Biochemist: The target is lipoprotein LppV from Mycobacteriaceae, possibly just one domain of it. Target sequence: MWRLAISALLVLALTGCGPMFESEYTGRADGDHGHGTPGELGELLNRRDAEDVLADRDRMITEITTELTRIVPGSEWLPNRKASETPCGDFGSTRGRSYISRHYTSKVPVPAELWDEASQAVIDIAARYGYTDVISHTENPSDDHAKDLVIEDGEGGRLAFGSMVAASMYVGTGCYLTAEDKRKAREAAPK
The binder is a minibinder of 86 residues. Starting sequence: GMVRLRVIKYGGYLVVAIKRRGKTKYVYLDEEIEPEKFKEATLKALREAGVSERVVDILAENILELYRLVSSHEDGAIASVEVPED

Structure prediction before any mutation:
Amino acid sequence: MWRLAISALLVLALTGCGPMFESEYTGRADGDHGHGTPGELGELLNRRDAEDVLADRDRMITEITTELTRIVPGSEWLPNRKASETPCGDFGSTRGRSYISRHYTSKVPVPAELWDEASQAVIDIAARYGYTDVISHTENPSDDHAKDLVIEDGEGGRLAFGSMVAASMYVGTGCYLTAEDKRKAREAAPK
Amino acid sequence: GMVRLRVIKYGGYLVVAIKRRGKTKYVYLDEEIEPEKFKEATLKALREAGVSERVVDILAENILELYRLVSSHEDGAIASVEVPED
């Protein structure tokens, strides 16, 4: 009984947080044949360098975990899982990559009475880093429900923060080129 | 009463939750734990929760299946077994 009901809840909550970043690559062309279509490449050339985005992402995560340690007594936010890179679905002909952070987890979950304060703090911090589009946000939860917050940055970046039997957060960036890949693409451009 | 053995994948953990007589015991294990160590830790947790040896023996035959089922899914995956206890 619990398996079926919780499996249905899993599909809803985890599809937003996990499978998107761990899905098999789709649409990425053979990566060594070129630098993408002109439209795809132009968009990524106008974005920040991956290096700068990663520095901001990591700073945002540090601010969030520091504040959550203050808000949730006894919590300790430790890195788990490895950071990774994935090809970009929407920019599959390019060398662009989406960068998934390590998960930062606490064995002390966020209790229902602190969730609204904790999730609002995450919203406020994330907004300063351009993550302003709240996609999903549990409000006024009971202790019996998983709690989640998902915020997007408008370039395909996604911050996921949740609490169940533990609490966890991570950030997957949108699609970005490294400074080196931008240089190579510009050198390969006609004229 | 019922004894419920639940395995949950979340945040890099496989969490074993054992509910008995209205109380739940939690054991947090690394999600990359080897199957036999997972089984040993789960059996230990069942006994520490006061579960009778008859029910421990019944649940023991399901531990590795629960492990494999949950480990193959994304965060929030849950699998449970319930057994009546004398």
The structures and binding effects discussed here all come from computation, and none has been measured. The first variant is G76K, in the binder's fourth strand. What does G76 do in the template, and what follows from the replacement?

Structural biologist: G76 only grazes the target's L14 and M164. The variant is predicted to bind much more weakly, and the model finds no reliable placement for K76 on the target. Perhaps a long, charged side chain sits poorly beside two hydrophobic residues unless it finds an acidic partner. The template stays as it was.

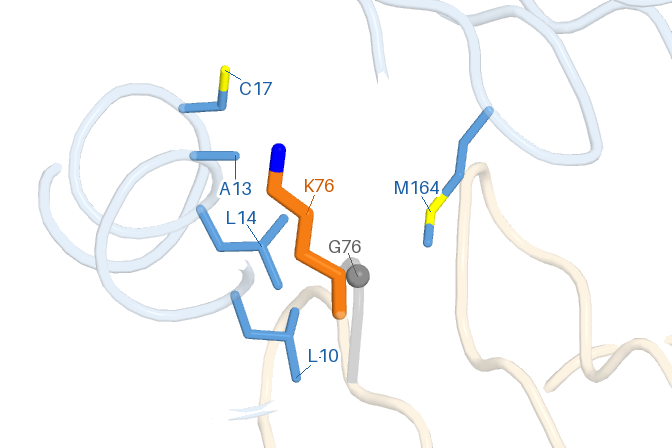
Close-up of G76K laid onto the earlier design's pose, with the old side chain gray, the new one orange, and target residues L10, A13, L14, C17 and M164 blue. Dashes in these pictures mark polar contacts in a single prediction; some don't hold up in repeat predictions, and the text doesn't count them.

Biochemist: Next is E31P/A79G. E31 is in a loop and A79 in strand 4. What do they touch?

Structural biologist: E31 forms a salt bridge with the target's R81, while A79 has no steady target contact. Together, the replacements are predicted to impair binding severely, with no trustworthy pose. Proline carries no charge to pair with R81, which probably contributes, but the pair doesn't show how much A79G matters. The template is kept.

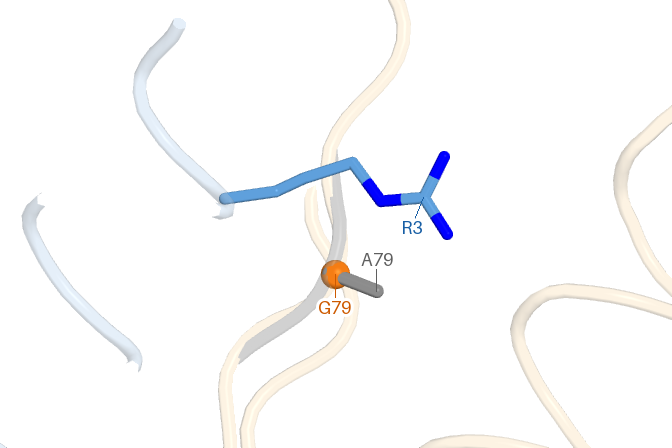
Close-up of A79G laid onto the earlier design's pose, with target residue R3 drawn.

Biochemist: G12E is a single replacement in the loop between strands 1 and 2. What is near G12?

Structural biologist: The target's N80 and R81, both touched only lightly. This variant, too, is predicted to bind far more weakly, and E12 gets no dependable position. Glutamate's charge could in principle suit R81, so the likelier problem is its size, in a spot where glycine has no side chain at all. The template is unchanged.

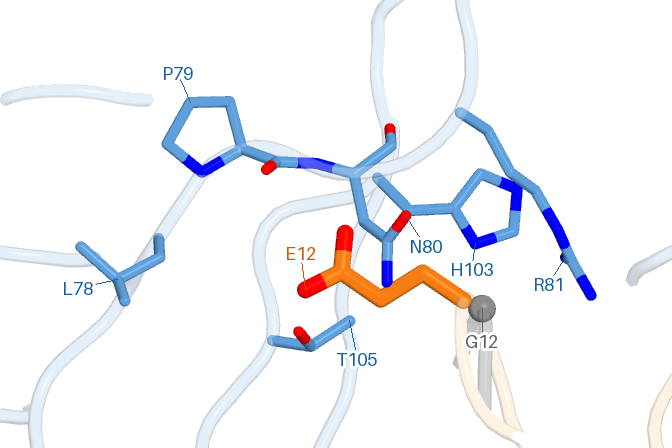
Close-up of G12E laid onto the earlier design's pose, with target residues L78, P79, N80, R81, H103 and T105 drawn.

Biochemist: Now E31S/L69Y, which pairs the loop glutamate with a residue in helix 2.

Structural biologist: E31 again starts from its salt bridge with R81, and L69 has no steady target contact. A large loss of binding is predicted, and the interface can't be placed with any confidence. Serine is polar but uncharged, so it can't replace the salt bridge, a plausible part of the loss. What Y69 does can't be separated out. The template stands.

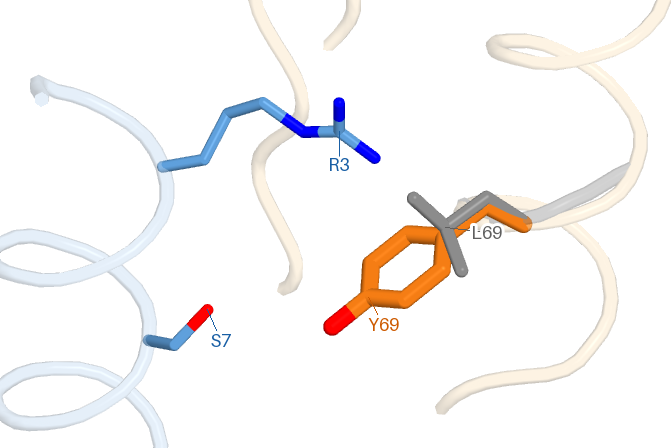
Close-up of L69Y laid onto the earlier design's pose, with target residues R3 and S7 drawn.

Biochemist: Y13L/G76K brings back the lysine, this time with a change in strand 2. What does Y13 contact?

Structural biologist: Y13 lies against the target's K107 and A166, and G76 still only grazes L14 and M164. The variant is predicted to bind more tightly, so it becomes the template. L13 now rests against T105, and K76 forms a salt bridge with D148. The backbone of G11 also gains a hydrogen bond to T105, and that of E74 gains one to R81. V81 reaches I6, while I8 loses M164. The new charge pair probably helps, but G76K alone did badly and Y13L hasn't been tried alone, so the credit belongs to the pair.

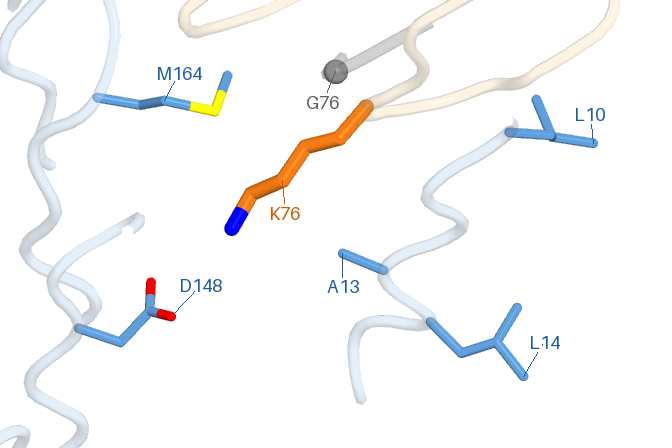
Close-up of G76K in the Y13L/G76K variant, with target residues L10, A13, L14, D148 and M164 drawn.

Biochemist: With L13 and K76 in the template, consider Y28R/E82D, in strands 3 and 4.

Structural biologist: Y28 packs against the target's K107, and its side chain hydrogen-bonds to the backbone of V165. E82 has no steady target contact. The variant is predicted to bind more weakly, though it isn't a collapse. R28 keeps the bond to V165, adds one to the backbone of K107 and still lies along K107, while D82 touches nothing steadily. Elsewhere, H73 loses L12 and I78 loses M164. Arginine and K107 are both positive, so repulsion may be part of the cost. The template keeps Y28 and E82.

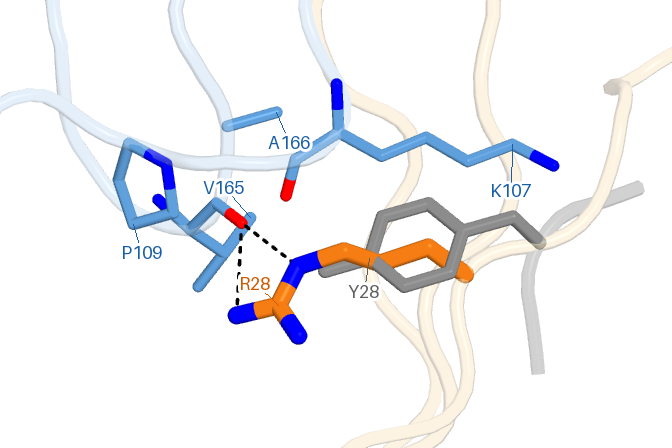
Close-up of Y28R, with target residues K107, P109, V165 and A166 drawn.

Biochemist: E31G/V83A changes the loop glutamate and a valine in strand 4. What are their roles?

Structural biologist: E31 packs against R81 as well as pairing with its charge, and V83 packs on the target's W2 and L4. Binding is predicted to be much weaker, with neither new residue settling into a credible pose. Glycine offers no charge and alanine less hydrophobic surface, so both changes could hurt, but their shares are unknown. The template remains.

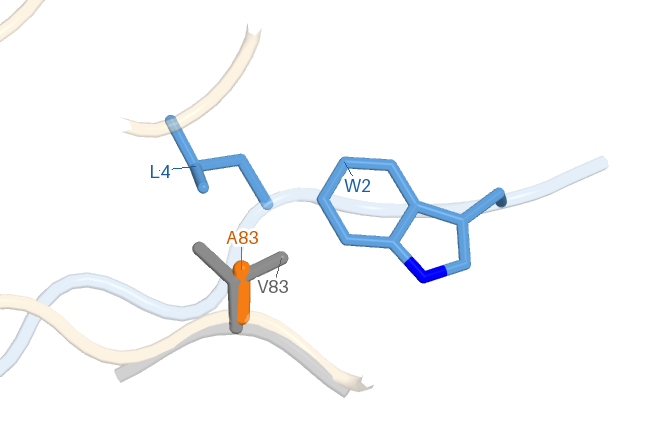
Close-up of V83A laid onto the earlier design's pose, with target residues W2 and L4 drawn.

Biochemist: Y10L/I78F comes next, in strands 1 and 4.

Structural biologist: Y10 is well embedded: its side chain hydrogen-bonds to the backbone of the target's G162 and S163, and it packs on S163, M164 and A166. I78 packs on M164. The replacements are predicted to impair binding greatly, and no new contacts can be read with confidence. Leucine can't make tyrosine's hydrogen bonds, which is a likely factor, though F78 may matter too. Y10 and I78 stay in the template.

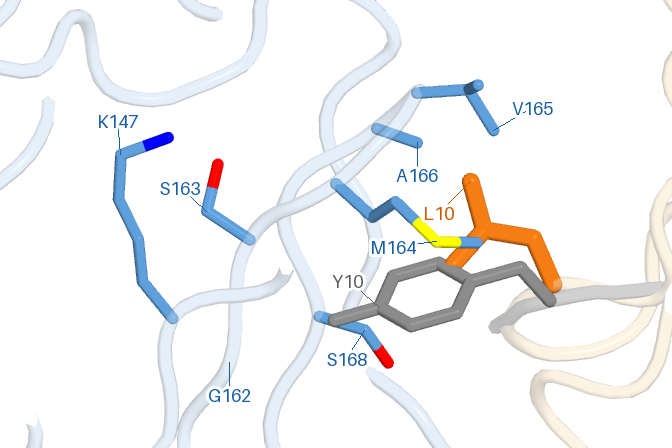
Close-up of Y10L laid onto the earlier design's pose, with target residues K147, G162, S163, M164, V165, A166 and S168 drawn.

Biochemist: What about L13Q, alone, in strand 2?

Structural biologist: L13 packs on T105 of the target. With glutamine there, the variant is predicted to bind far more weakly, and its pose is unreliable. Glutamine is about as long as leucine but polar, so lost hydrophobic character is a reasonable explanation. The template holds on to L13.

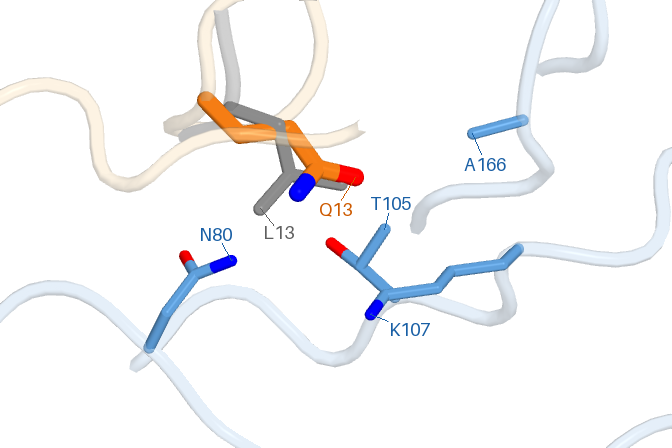
Close-up of L13Q laid onto the earlier design's pose, with target residues N80, T105, K107 and A166 drawn.

Biochemist: E31R/I78E alters charge at two positions, one in the loop and one in strand 4.

Structural biologist: E31 packs on and pairs with R81, and I78 packs on M164. A steep drop in binding is predicted, without a usable pose. R31 would set positive against positive at R81, and E78 would bring charge to a hydrophobic contact. Either could be harmful, and the pair can't rank them. The template doesn't change.

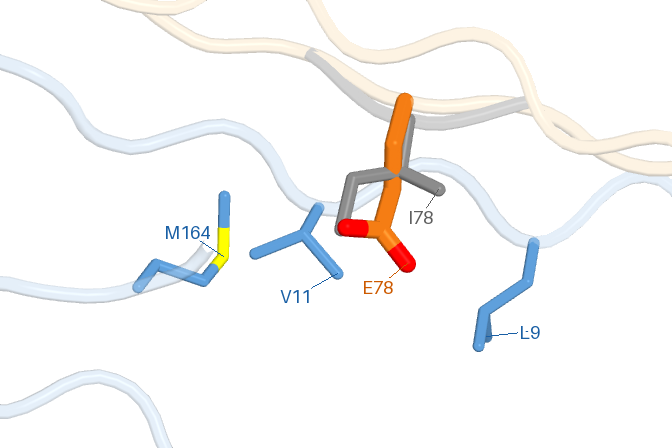
Close-up of I78E laid onto the earlier design's pose, with target residues L9, V11 and M164 drawn.

Biochemist: Then G12A/D75P, with both replacements in loops.

Structural biologist: G12 skims the target's N80 and R81, and D75 forms a salt bridge with R81. This variant is predicted to bind much more weakly, again with no clear placement. Proline removes the negative charge facing R81, a probable contributor. A12 adds only a small side chain, and its own effect isn't isolated. Both original residues are retained.

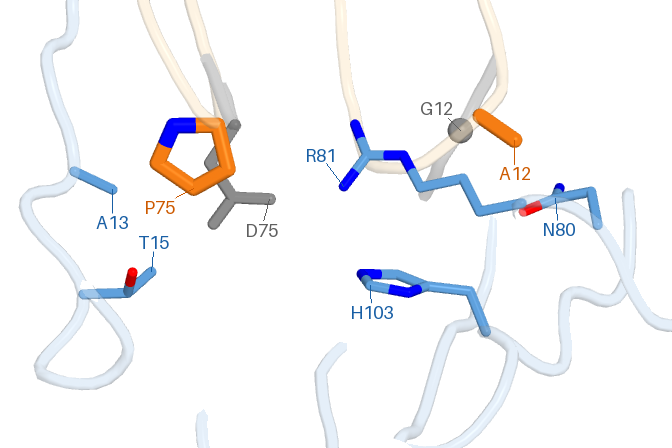
Close-up of G12A and D75P laid onto the earlier design's pose, with target residues A13, T15, N80, R81 and H103 drawn.

Biochemist: A79N is a single change in strand 4. Does A79 touch the target?

Structural biologist: Not steadily. Even so, the variant is predicted to lose a great deal of binding, and N79 has no reliable position. The contacts don't explain this. Asparagine is larger and more polar than alanine, so it may disturb the binder itself. The template keeps A79.

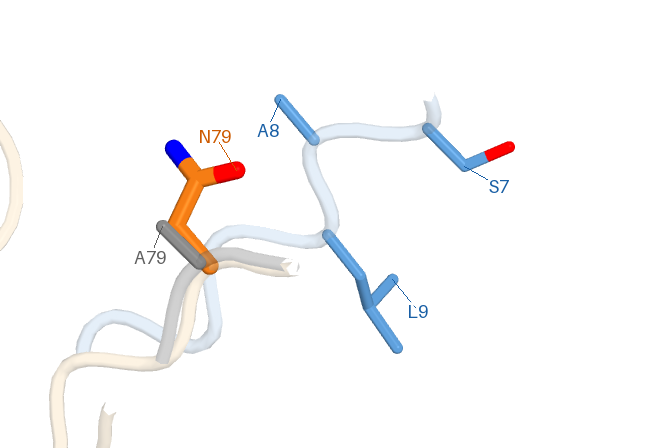
Close-up of A79N laid onto the earlier design's pose, with target residues S7, A8 and L9 drawn.

Biochemist: L13V/E31P combines a strand 2 change with the loop position.

Structural biologist: L13 packs on T105, and E31 packs on and pairs with R81. Binding is predicted to suffer badly, and the model can't settle on a pose. Losing the charge opposite R81 is again a likely part of it. Valine is hydrophobic but shorter than leucine, and whether that matters can't be told here. The template is still the Y13L/G76K design.

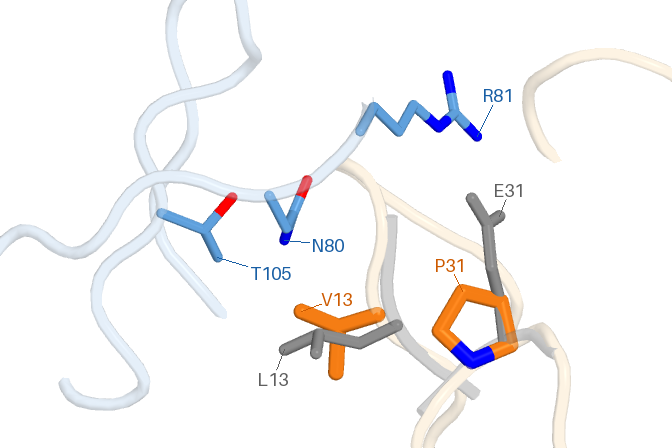
Close-up of L13V and E31P laid onto the earlier design's pose, with target residues N80, R81 and T105 drawn.

Biochemist: R54Y moves to helix 2. What does R54 do?

Structural biologist: It only brushes the target's W2. The variant is predicted to bind about as well as the template, which is kept. Y54 has no steady target contact, while K76 and I78 both gain packing on L14. With so little contact at position 54 to begin with, a small effect is unsurprising.

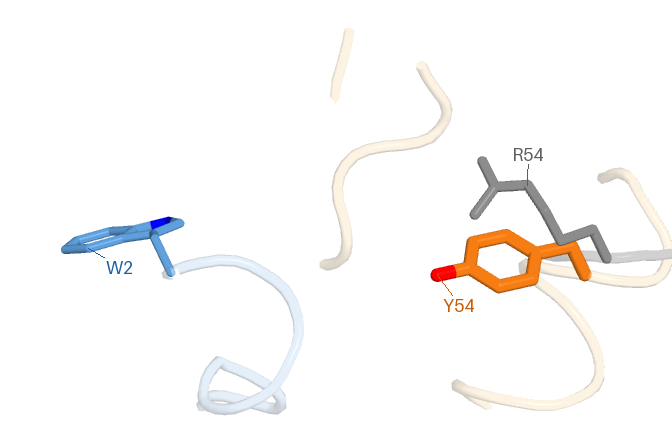
Close-up of R54Y, with target residue W2 drawn.

Biochemist: R54S/I58M stays in that helix and adds a second position.

Structural biologist: R54 brushes W2, whereas I58 packs on W2 and L4. Predicted binding is essentially unchanged, so the template isn't replaced. Neither S54 nor M58 holds a steady target contact. H73 loses L12 and V81 loses I6, while the backbone of D75 gains a hydrogen bond to R81. That gain may offset some of the losses, but the contacts don't settle it.

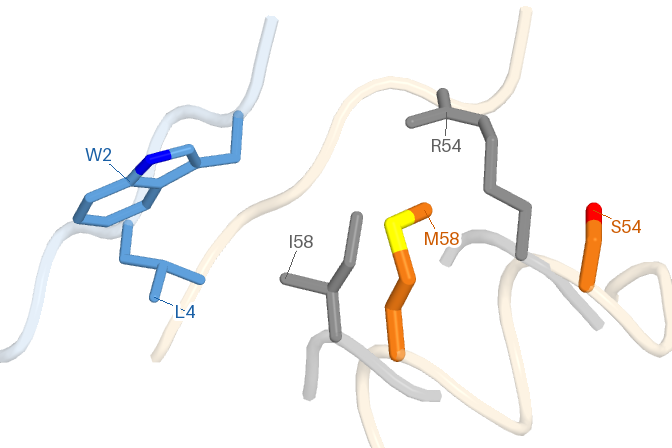
Close-up of R54S and I58M, with target residues W2 and L4 drawn.

Biochemist: D75G/I78W pairs a loop change with one in strand 4.

Structural biologist: D75 has its salt bridge with R81, and I78 packs on M164. The variant is predicted to bind far more weakly. This time there is a pose to read: G75 barely meets M20, and W78 packs on L9 and V11 instead of M164. E31 no longer packs on R81, and the backbone bond from E74 to R81 is gone. Weaker engagement of R81 is the likeliest reason, though W78's share is unclear. The template retains D75 and I78.

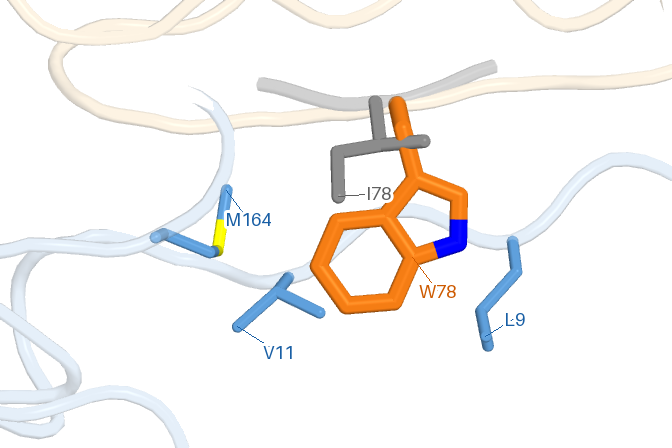
Close-up of I78W, with target residues L9, V11 and M164 drawn.

Biochemist: V70A is a single replacement in helix 2. What does V70 touch?

Structural biologist: Nothing on the target steadily, and the same is true of A70. Yet the variant is predicted to improve binding, and it becomes the template. The binder's pose shifts: I8 regains M164 and Y10 adds A167 and S168, while E74's bond to R81 and V81's contact with I6 are lost. The smaller side chain may let the binder settle differently, but the contacts don't show how.

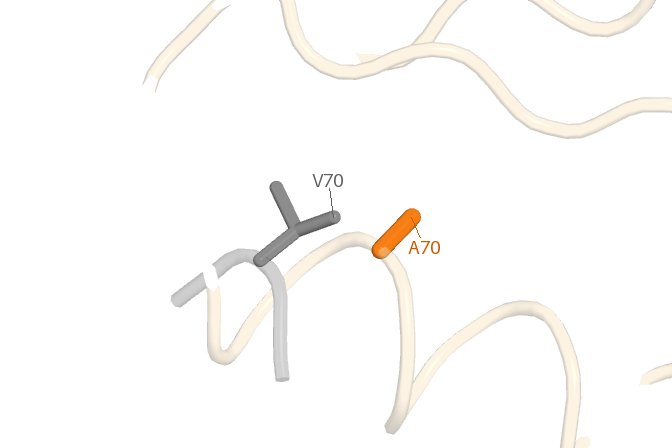
Close-up of V70A, with no target residue close enough to be drawn.

Biochemist: On that template, A17E/N62F changes strand 2 and helix 2.

Structural biologist: Neither A17 nor N62 has a steady target contact. The variant is predicted to bind more tightly and is carried forward. F62 packs on the target's R3 and I6. E17 lies near D144, a like charge that offers no obvious benefit, yet R4 and R6 gain salt bridges with D143 and D144. I8 loses M164. F62's added hydrophobic surface probably helps, but the two replacements weren't separated.

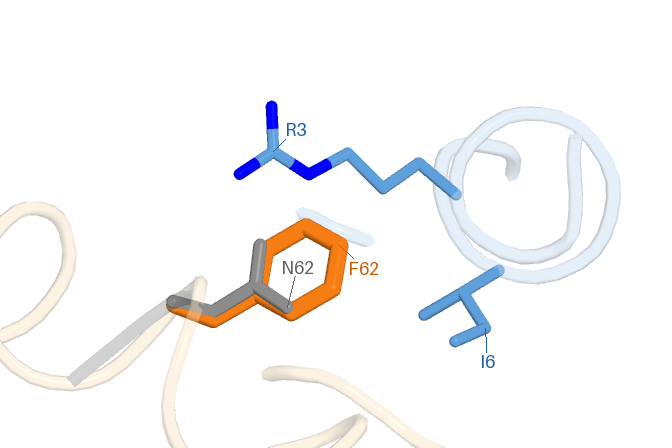
Close-up of N62F, with the old binder laid onto the new pose and target residues R3 and I6 drawn.

Biochemist: Which design is the overall best, and what does it contain?

Structural biologist: It is this latest variant, with Y13L, A17E, N62F, V70A and G76K. It is predicted to bind far more tightly than the starting design. Final sequence: GMVRLRVIKYGGLLVVEIKRRGKTKYVYLDEEIEPEKFKEATLKALREAGVSERVVDILAEFILELYRLASSHEDKAIASVEVPED

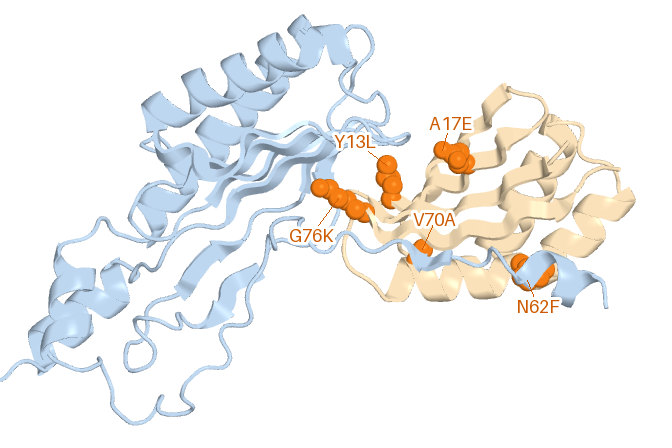
The whole final complex, with the target pale blue, the binder pale orange, and the side chains that differ from the start shown as orange spheres.

Biochemist: What does this target want from a binder?

Structural biologist: The predictions favor acids facing the target's R81. Keep E31 and D75: every variant that lost either one did much worse, though always alongside another change. Y10 suits the G162 to S168 stretch, offering both packing and hydrogen bonds, and Y28 suits K107 and V165. Their replacements also came in pairs.

Position 13 favors leucine over glutamine. At 76, lysine can pair with D148, but it was favorable only together with L13. I78 is best left alone, since phenylalanine, glutamate and tryptophan all accompanied large losses. Along helix 2, a hydrophobic residue at 62 can meet R3 and I6, and the basic R4 and R6 can pair with D143 and D144.

Avoid glutamate at G12 and asparagine at A79; both failed as single changes. Position 54 seems tolerant. V70A is a reminder that a residue away from the target can still matter, even when the contacts don't say why.